The target was a bacterial tellurite resistance TerB family protein, or possibly a single domain of it.

Target sequence: MTDESLLGRVATKLSEPPSYAEPGQKGSILTVAAASFGSKPTTDDVTQPTGFDPEAAALFEAVVESAYLVANADGHFDDTERAAFEQVVVTACQGAVEEGQVHALIEDLADLVQEDGIDKRIEMVARTISKVDHQQEVLRVASLLAQVSGGVSDEERDVLVKLQRAFELDDAALARALSEAEGAFAE

Starting nanobody sequence: QVQLQESGGGVVGPGGSLRLACAFSGRTFGIVGLAWFRQTPGEERDFVAAIPWFGDGTSYGDFVEGRFTITRDNAKNTVNLQMNFLKPEDTADYYCAAIVFRYYEGLKTYWGQGTQVTVSS

All structures and binding effects described here were computed, and none was measured.

The first candidate carried G30A, in CDR1 (residues are numbered sequentially along each chain), and its predicted binding improved on that of the starting design. Neither the glycine nor the alanine held a steady contact with the target, but the pose shifted. The binder's Phe29 left the target's Glu61 and Gln101 for Asp108, its Phe54 reached Glu98, and its Phe101 reached Glu61, while its Arg27 lost a salt bridge to Asp111. Alanine restricts the backbone more than glycine, so the benefit may have come through loop shape. This candidate became the parent.

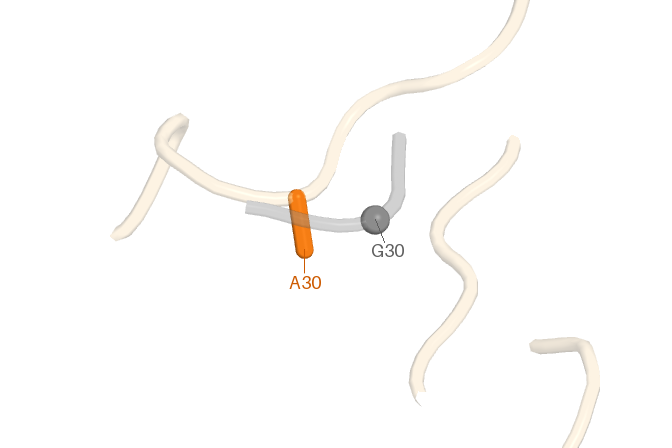
G30A, with no target residue near enough to draw; in the close-ups, old side chains are gray, new ones orange and target residues blue. In every panel, a dashed line is a polar contact in that particular model; only those that persist from model to model count as bonds in the text.

For A50V in CDR2 with F101W in CDR3, the binding outlook was strongly negative. In the parent, Ala50 rested against the target's Pro49, and Phe101 lay across a largely nonpolar patch formed by the target's Phe52, Pro54, Ala57 and Ala58, with Glu61 alongside. The candidate could not be placed reliably on the target. Both side chains had grown, so crowding was plausible, but neither could be blamed individually.

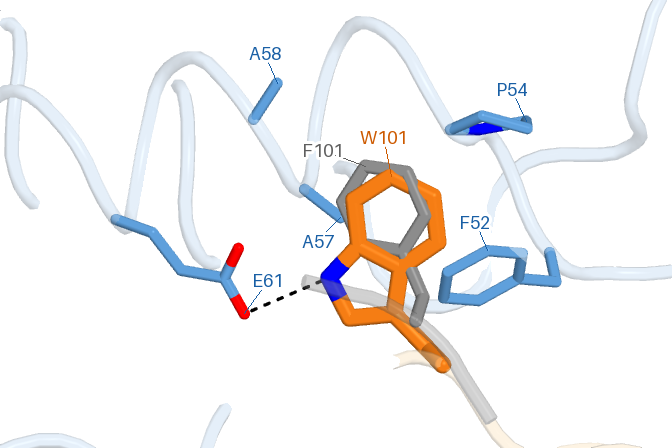
F101W with the target's Phe52, Pro54, Ala57, Ala58 and Glu61.

A binder with A50M and Y103N was predicted to be much weaker than the parent. It too lacked a dependable binding position. In the parent, Tyr103 of CDR3 contacted the target's Ala58, Glu61, Ala62, Met124 and Thr128, and hydrogen-bonded to Glu65 and Arg121 and, through its backbone, to Glu61. Asparagine would lack the ring and the reach for this role, although the bulky methionine beside the target's Pro49 could also have been responsible.

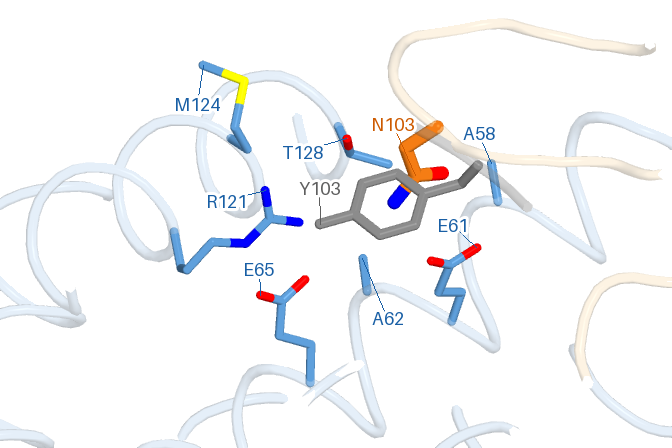
Y103N with the target's Ala58, Glu61, Ala62, Glu65, Arg121, Met124 and Thr128.

Given P52R, in CDR2, binding was expected to improve. The proline had only grazed the target's Thr50. Arginine lay against that residue and hydrogen-bonded to the backbones of the target's Phe37 and Thr50. A long side chain rich in hydrogen-bond donors suits exposed carbonyl groups, and this probably outweighed the loss of contact between the binder's Tyr103 and the target's Met124. The new parent carried G30A and P52R.

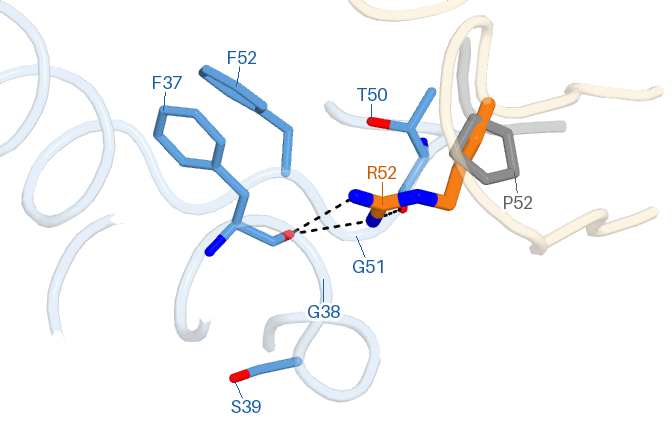
P52R with the target's Phe37, Gly38, Ser39, Thr50, Gly51 and Phe52.

On the next prediction, R52S and S59F together made binding weaker. Serine at binder position 52 gave up the arginine's hydrogen bonds and scarcely reached the target's Thr50. Farther along CDR2, phenylalanine gained contact with Thr50 but lost the hydrogen bond from Ser59 to the backbone of the target's Pro49. Each substitution removed polar anchoring, so either may have contributed.

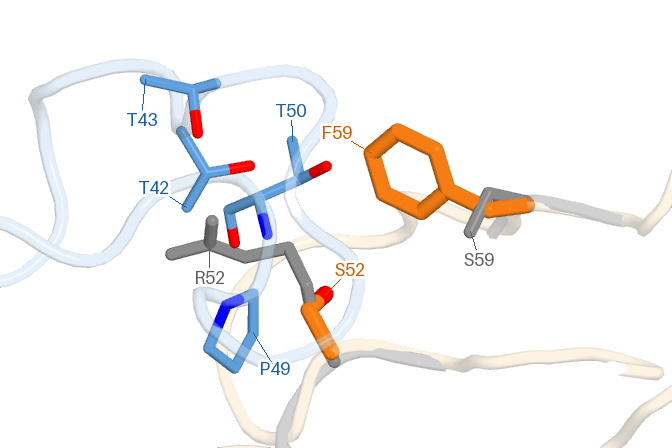
R52S and S59F with the target's Thr42, Thr43, Pro49 and Thr50, the old binder laid onto the new pose.

With F101Y alone, predicted binding fell far below the parent's, and no convincing complex emerged. Tyrosine differs from phenylalanine only by a hydroxyl group. The patch around the target's Phe52, Pro54, Ala57 and Ala58 presumably offered that group too little room or no hydrogen-bonding partner.

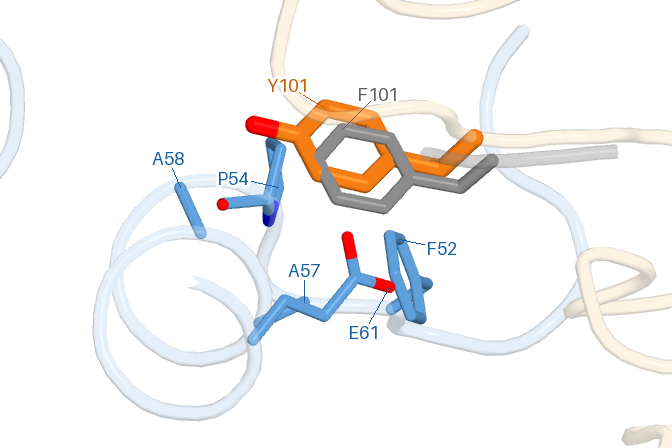
F101Y laid onto the earlier design's pose, with the target's Phe52, Pro54, Ala57, Ala58 and Glu61.

The binding outlook for F54S, in CDR2, was negative. The parent's phenylalanine leaned on the target's Glu98 and Gln101, whereas serine made no lasting contact. Although those target residues end in polar groups, their carbon stems offer a surface for a ring, and serine was probably too short to use it.

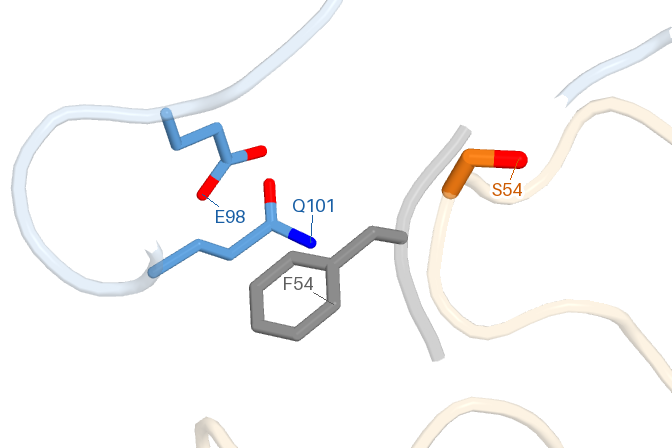
F54S with the target's Glu98 and Gln101.

The candidate with G33D in CDR1 and Y103F was a far weaker predicted binder than the parent. Aspartate turned the glycine's marginal contact with the target's Thr50 into a closer one with a hydrogen bond. Phenylalanine, however, kept only the contacts with the target's Ala58 and Glu61, losing Ala62, Thr128 and the hydrogen bonds to Glu61, Glu65 and Arg121. Smaller gains and losses occurred elsewhere. The missing hydroxyl was a likely cause, though the added charge at position 33 could not be excluded.

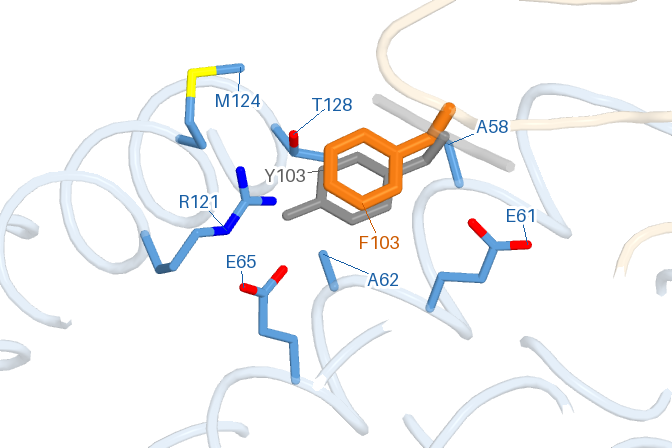
Y103F with the target's Ala58, Glu61, Ala62, Glu65, Arg121, Met124 and Thr128.

Given F101Y with Y104F, both in CDR3, binding was expected to be greatly diminished. The parent's Phe101 covered the nonpolar patch and its Tyr104 touched the target's Leu112, but the candidate had no trustworthy docked arrangement. Because F101Y alone had done the same, the result revealed little about position 104.

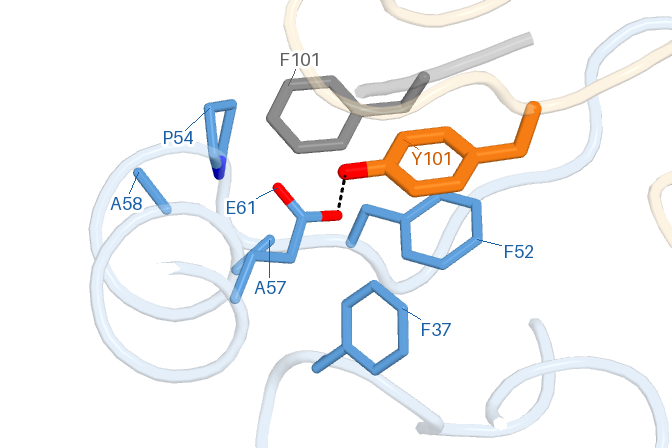
F101Y with the target's Phe37, Phe52, Pro54, Ala57, Ala58 and Glu61.

The substitution R27N, in CDR1, made predicted binding much weaker. Arg27 had formed a salt bridge with the target's Asp108, and with the shorter, neutral asparagine the binder could not be positioned with any certainty. A positive charge near this acidic stretch of helix may have helped to orient the parent.

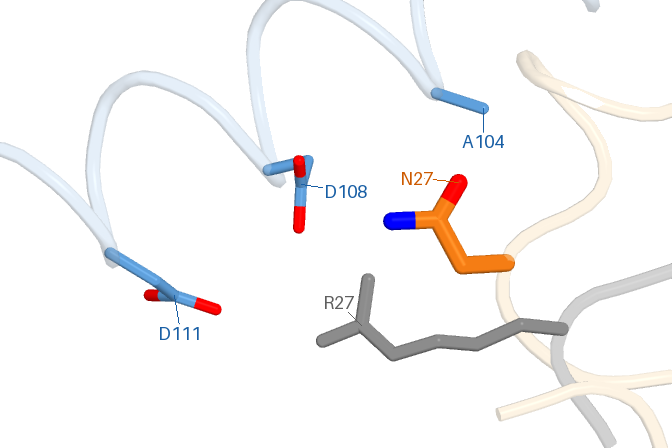
R27N with the target's Ala104, Asp108 and Asp111.

With S59Y, computed binding weakened relative to the parent. Tyrosine traded the serine's hydrogen bond to the backbone of the target's Pro49 for one to the backbone of Thr50, and it lay against Pro41 and Thr50. In CDR3, contacts with the target's Met124 and Asp108 appeared while others with Leu105 and Ala62 vanished. The contacts did not clearly explain the decline, but both aromatic residues tried here had displaced the bond to Pro49.

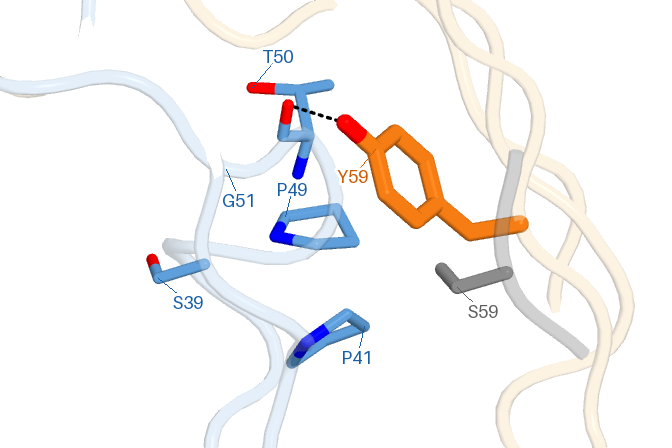
S59Y with the target's Ser39, Pro41, Pro49, Thr50 and Gly51.

For A50M with F101V, the binding outlook was very unfavorable, and no reliable complex was obtained. Valine is nonpolar but too small to cover the surface that Phe101 had occupied, while methionine may have crowded the target's Pro49, where Ala50 had sat. The two effects could not be separated.

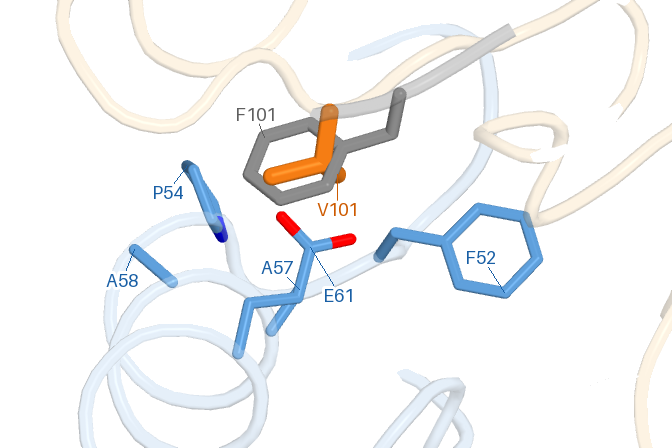
F101V with the target's Phe52, Pro54, Ala57, Ala58 and Glu61.

A binder with I51L, in CDR2, was predicted to be far weaker than the parent. Isoleucine had only brushed the target's Thr50, and leucine made no steady contact. The binder's Arg52 gained a hydrogen bond to the backbone of the target's Ser39, while its Phe54 lost Glu98. These small changes did not account for so large a drop. Position 51 usually faces into the nanobody, so its branching may have mattered for supporting the loop.

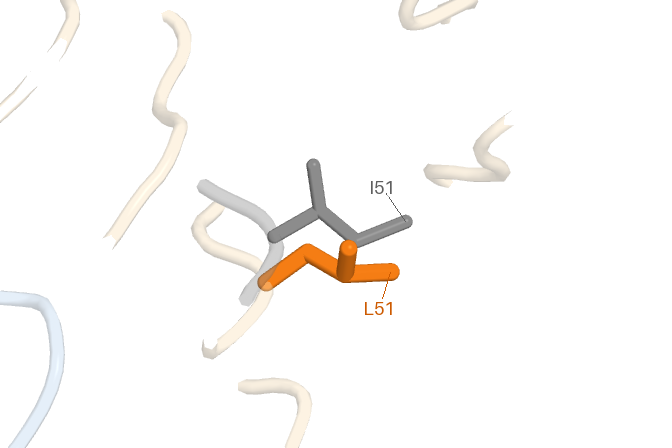
I51L, with no target residue near enough to draw.

Given V32N in CDR1 and F54Q, binding was expected to diminish. Asparagine kept the valine's contact with the target's Phe52, although an amide is a less natural partner for that ring. Glutamine retained the target's Glu98 but lost Gln101. The neighboring Trp53 of the binder picked up Gln101 and hydrogen-bonded to Glu98, while Ala50 lost the target's Pro49. The result fitted a preference for a ring at position 54, without isolating it.

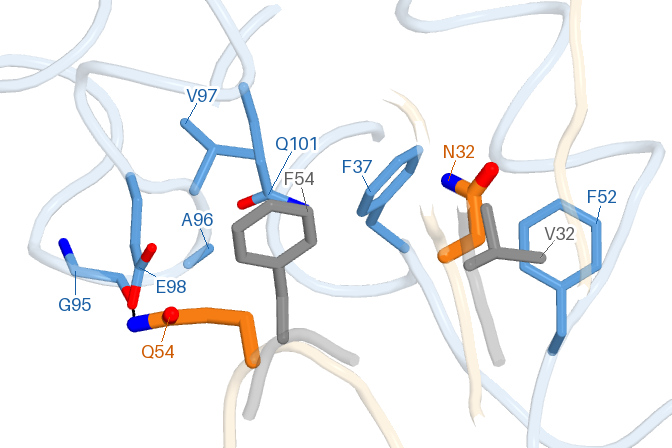
F54Q and V32N with the target's Phe37, Phe52, Val97, Glu98 and Gln101.

The pair F29L, in CDR1, and F54W made predicted binding stronger. Leucine kept the phenylalanine's contact with the target's Ala104 and exchanged Gly100 for Asp108. Tryptophan, with its broader ring, covered Gly100 as well as Glu98 and Gln101. The backbone of the binder's Gly55 formed a hydrogen bond to Glu98, its Arg102 formed one to the backbone of Ala104, and its Tyr103 settled against Glu65. Arg27 lost its salt bridge to Asp108, so that bridge was apparently dispensable in this setting. Neither substitution could be credited alone, and both joined G30A and P52R in the parent.

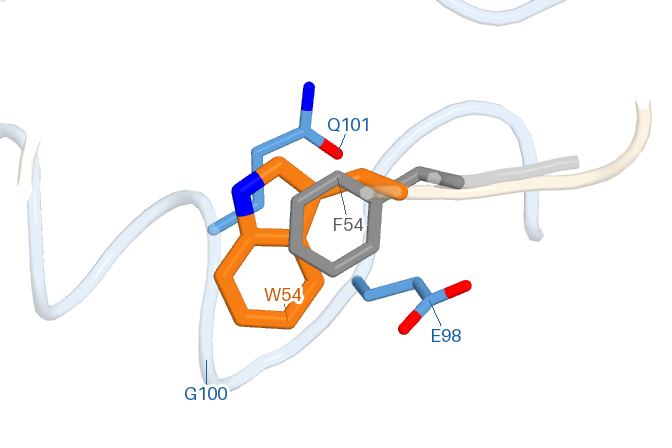
F54W with the target's Glu98, Gly100 and Gln101.

With F101Q, predicted binding dropped sharply relative to this parent, and no credible placement was found. A flexible, polar side chain had replaced the ring lying over the target's Phe52, Pro54, Ala57 and Ala58. Taken with the tryptophan, tyrosine and valine candidates, this suggested that the patch required both the shape and the nonpolar character of phenylalanine.

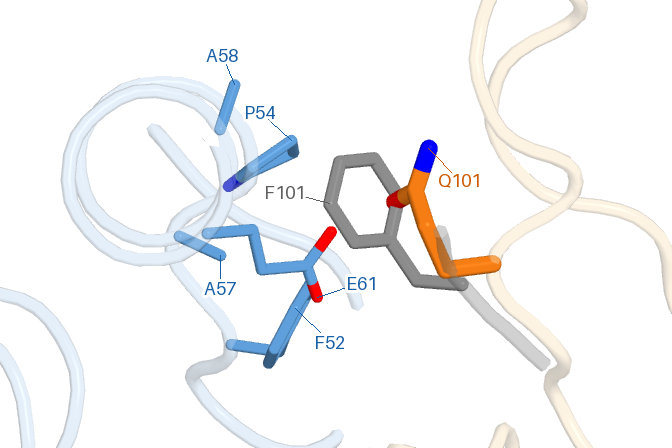
F101Q laid onto the earlier design's pose, with the target's Phe52, Pro54, Ala57, Ala58 and Glu61.

The binding outlook for A30P was negative. Alanine and proline each made only glancing contact with the target's Asp108. However, the binder's adjacent Leu29 lost Ala104 and Asp108, and its Tyr103 no longer lay against Glu65. As with G30A, the effect seemed indirect, with proline perhaps fixing CDR1 in a less suitable shape.

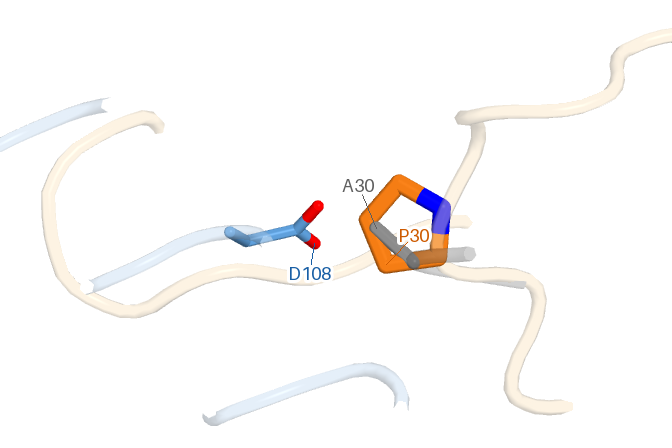
A30P with the target's Asp108.

The best design overall therefore carried F29L, G30A, P52R and F54W. It had a confidently modelled interface and was predicted to bind far better than the starting nanobody.

Final sequence: QVQLQESGGGVVGPGGSLRLACAFSGRTLAIVGLAWFRQTPGEERDFVAAIRWWGDGTSYGDFVEGRFTITRDNAKNTVNLQMNFLKPEDTADYYCAAIVFRYYEGLKTYWGQGTQVTVSS

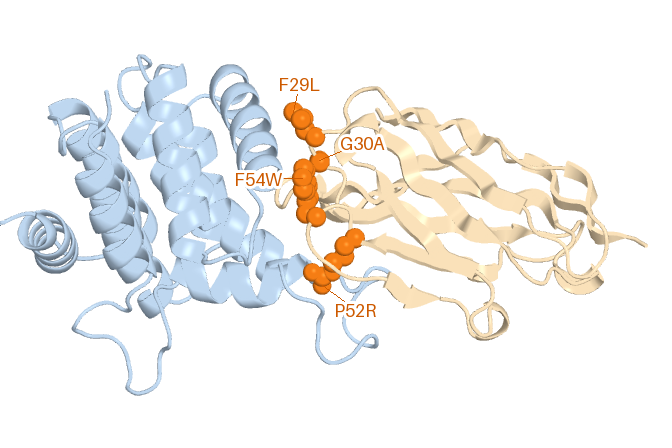
The whole final complex, with the target pale blue, the binder pale orange and the side chains that differ from the start as orange spheres.

For this target, the predictions favored a CDR3 built around Phe101, Arg102 and Tyr103. Phenylalanine covered the nonpolar patch at the target's Phe52, Pro54, Ala57 and Ala58. Arginine, never varied here, formed salt bridges with Glu61 and Asp108, and tyrosine supplied a ring and a hydroxyl able to reach Glu65 and Arg121.

In CDR2, they favored a long hydrogen-bond donor, Arg52, which in the final design bonded to the backbones of the target's Phe37 and Ser39, and a large aromatic residue at position 54 against Glu98, Gly100 and Gln101. Small residues at binder positions 50 and 59 suited the loop around the target's Pro49, although position 50 was never changed alone. In CDR1, the preferred combination was Ala30 with a nonpolar residue at position 29, facing the target's Ala104 and Asp108.

The predictions argued against replacing the binder's Phe101 or Tyr103, and against polar substitutes at position 54, aromatic residues at 59 and proline at 30. They also favored keeping Arg27 and Ile51, even though neither held a steady target contact in the final design.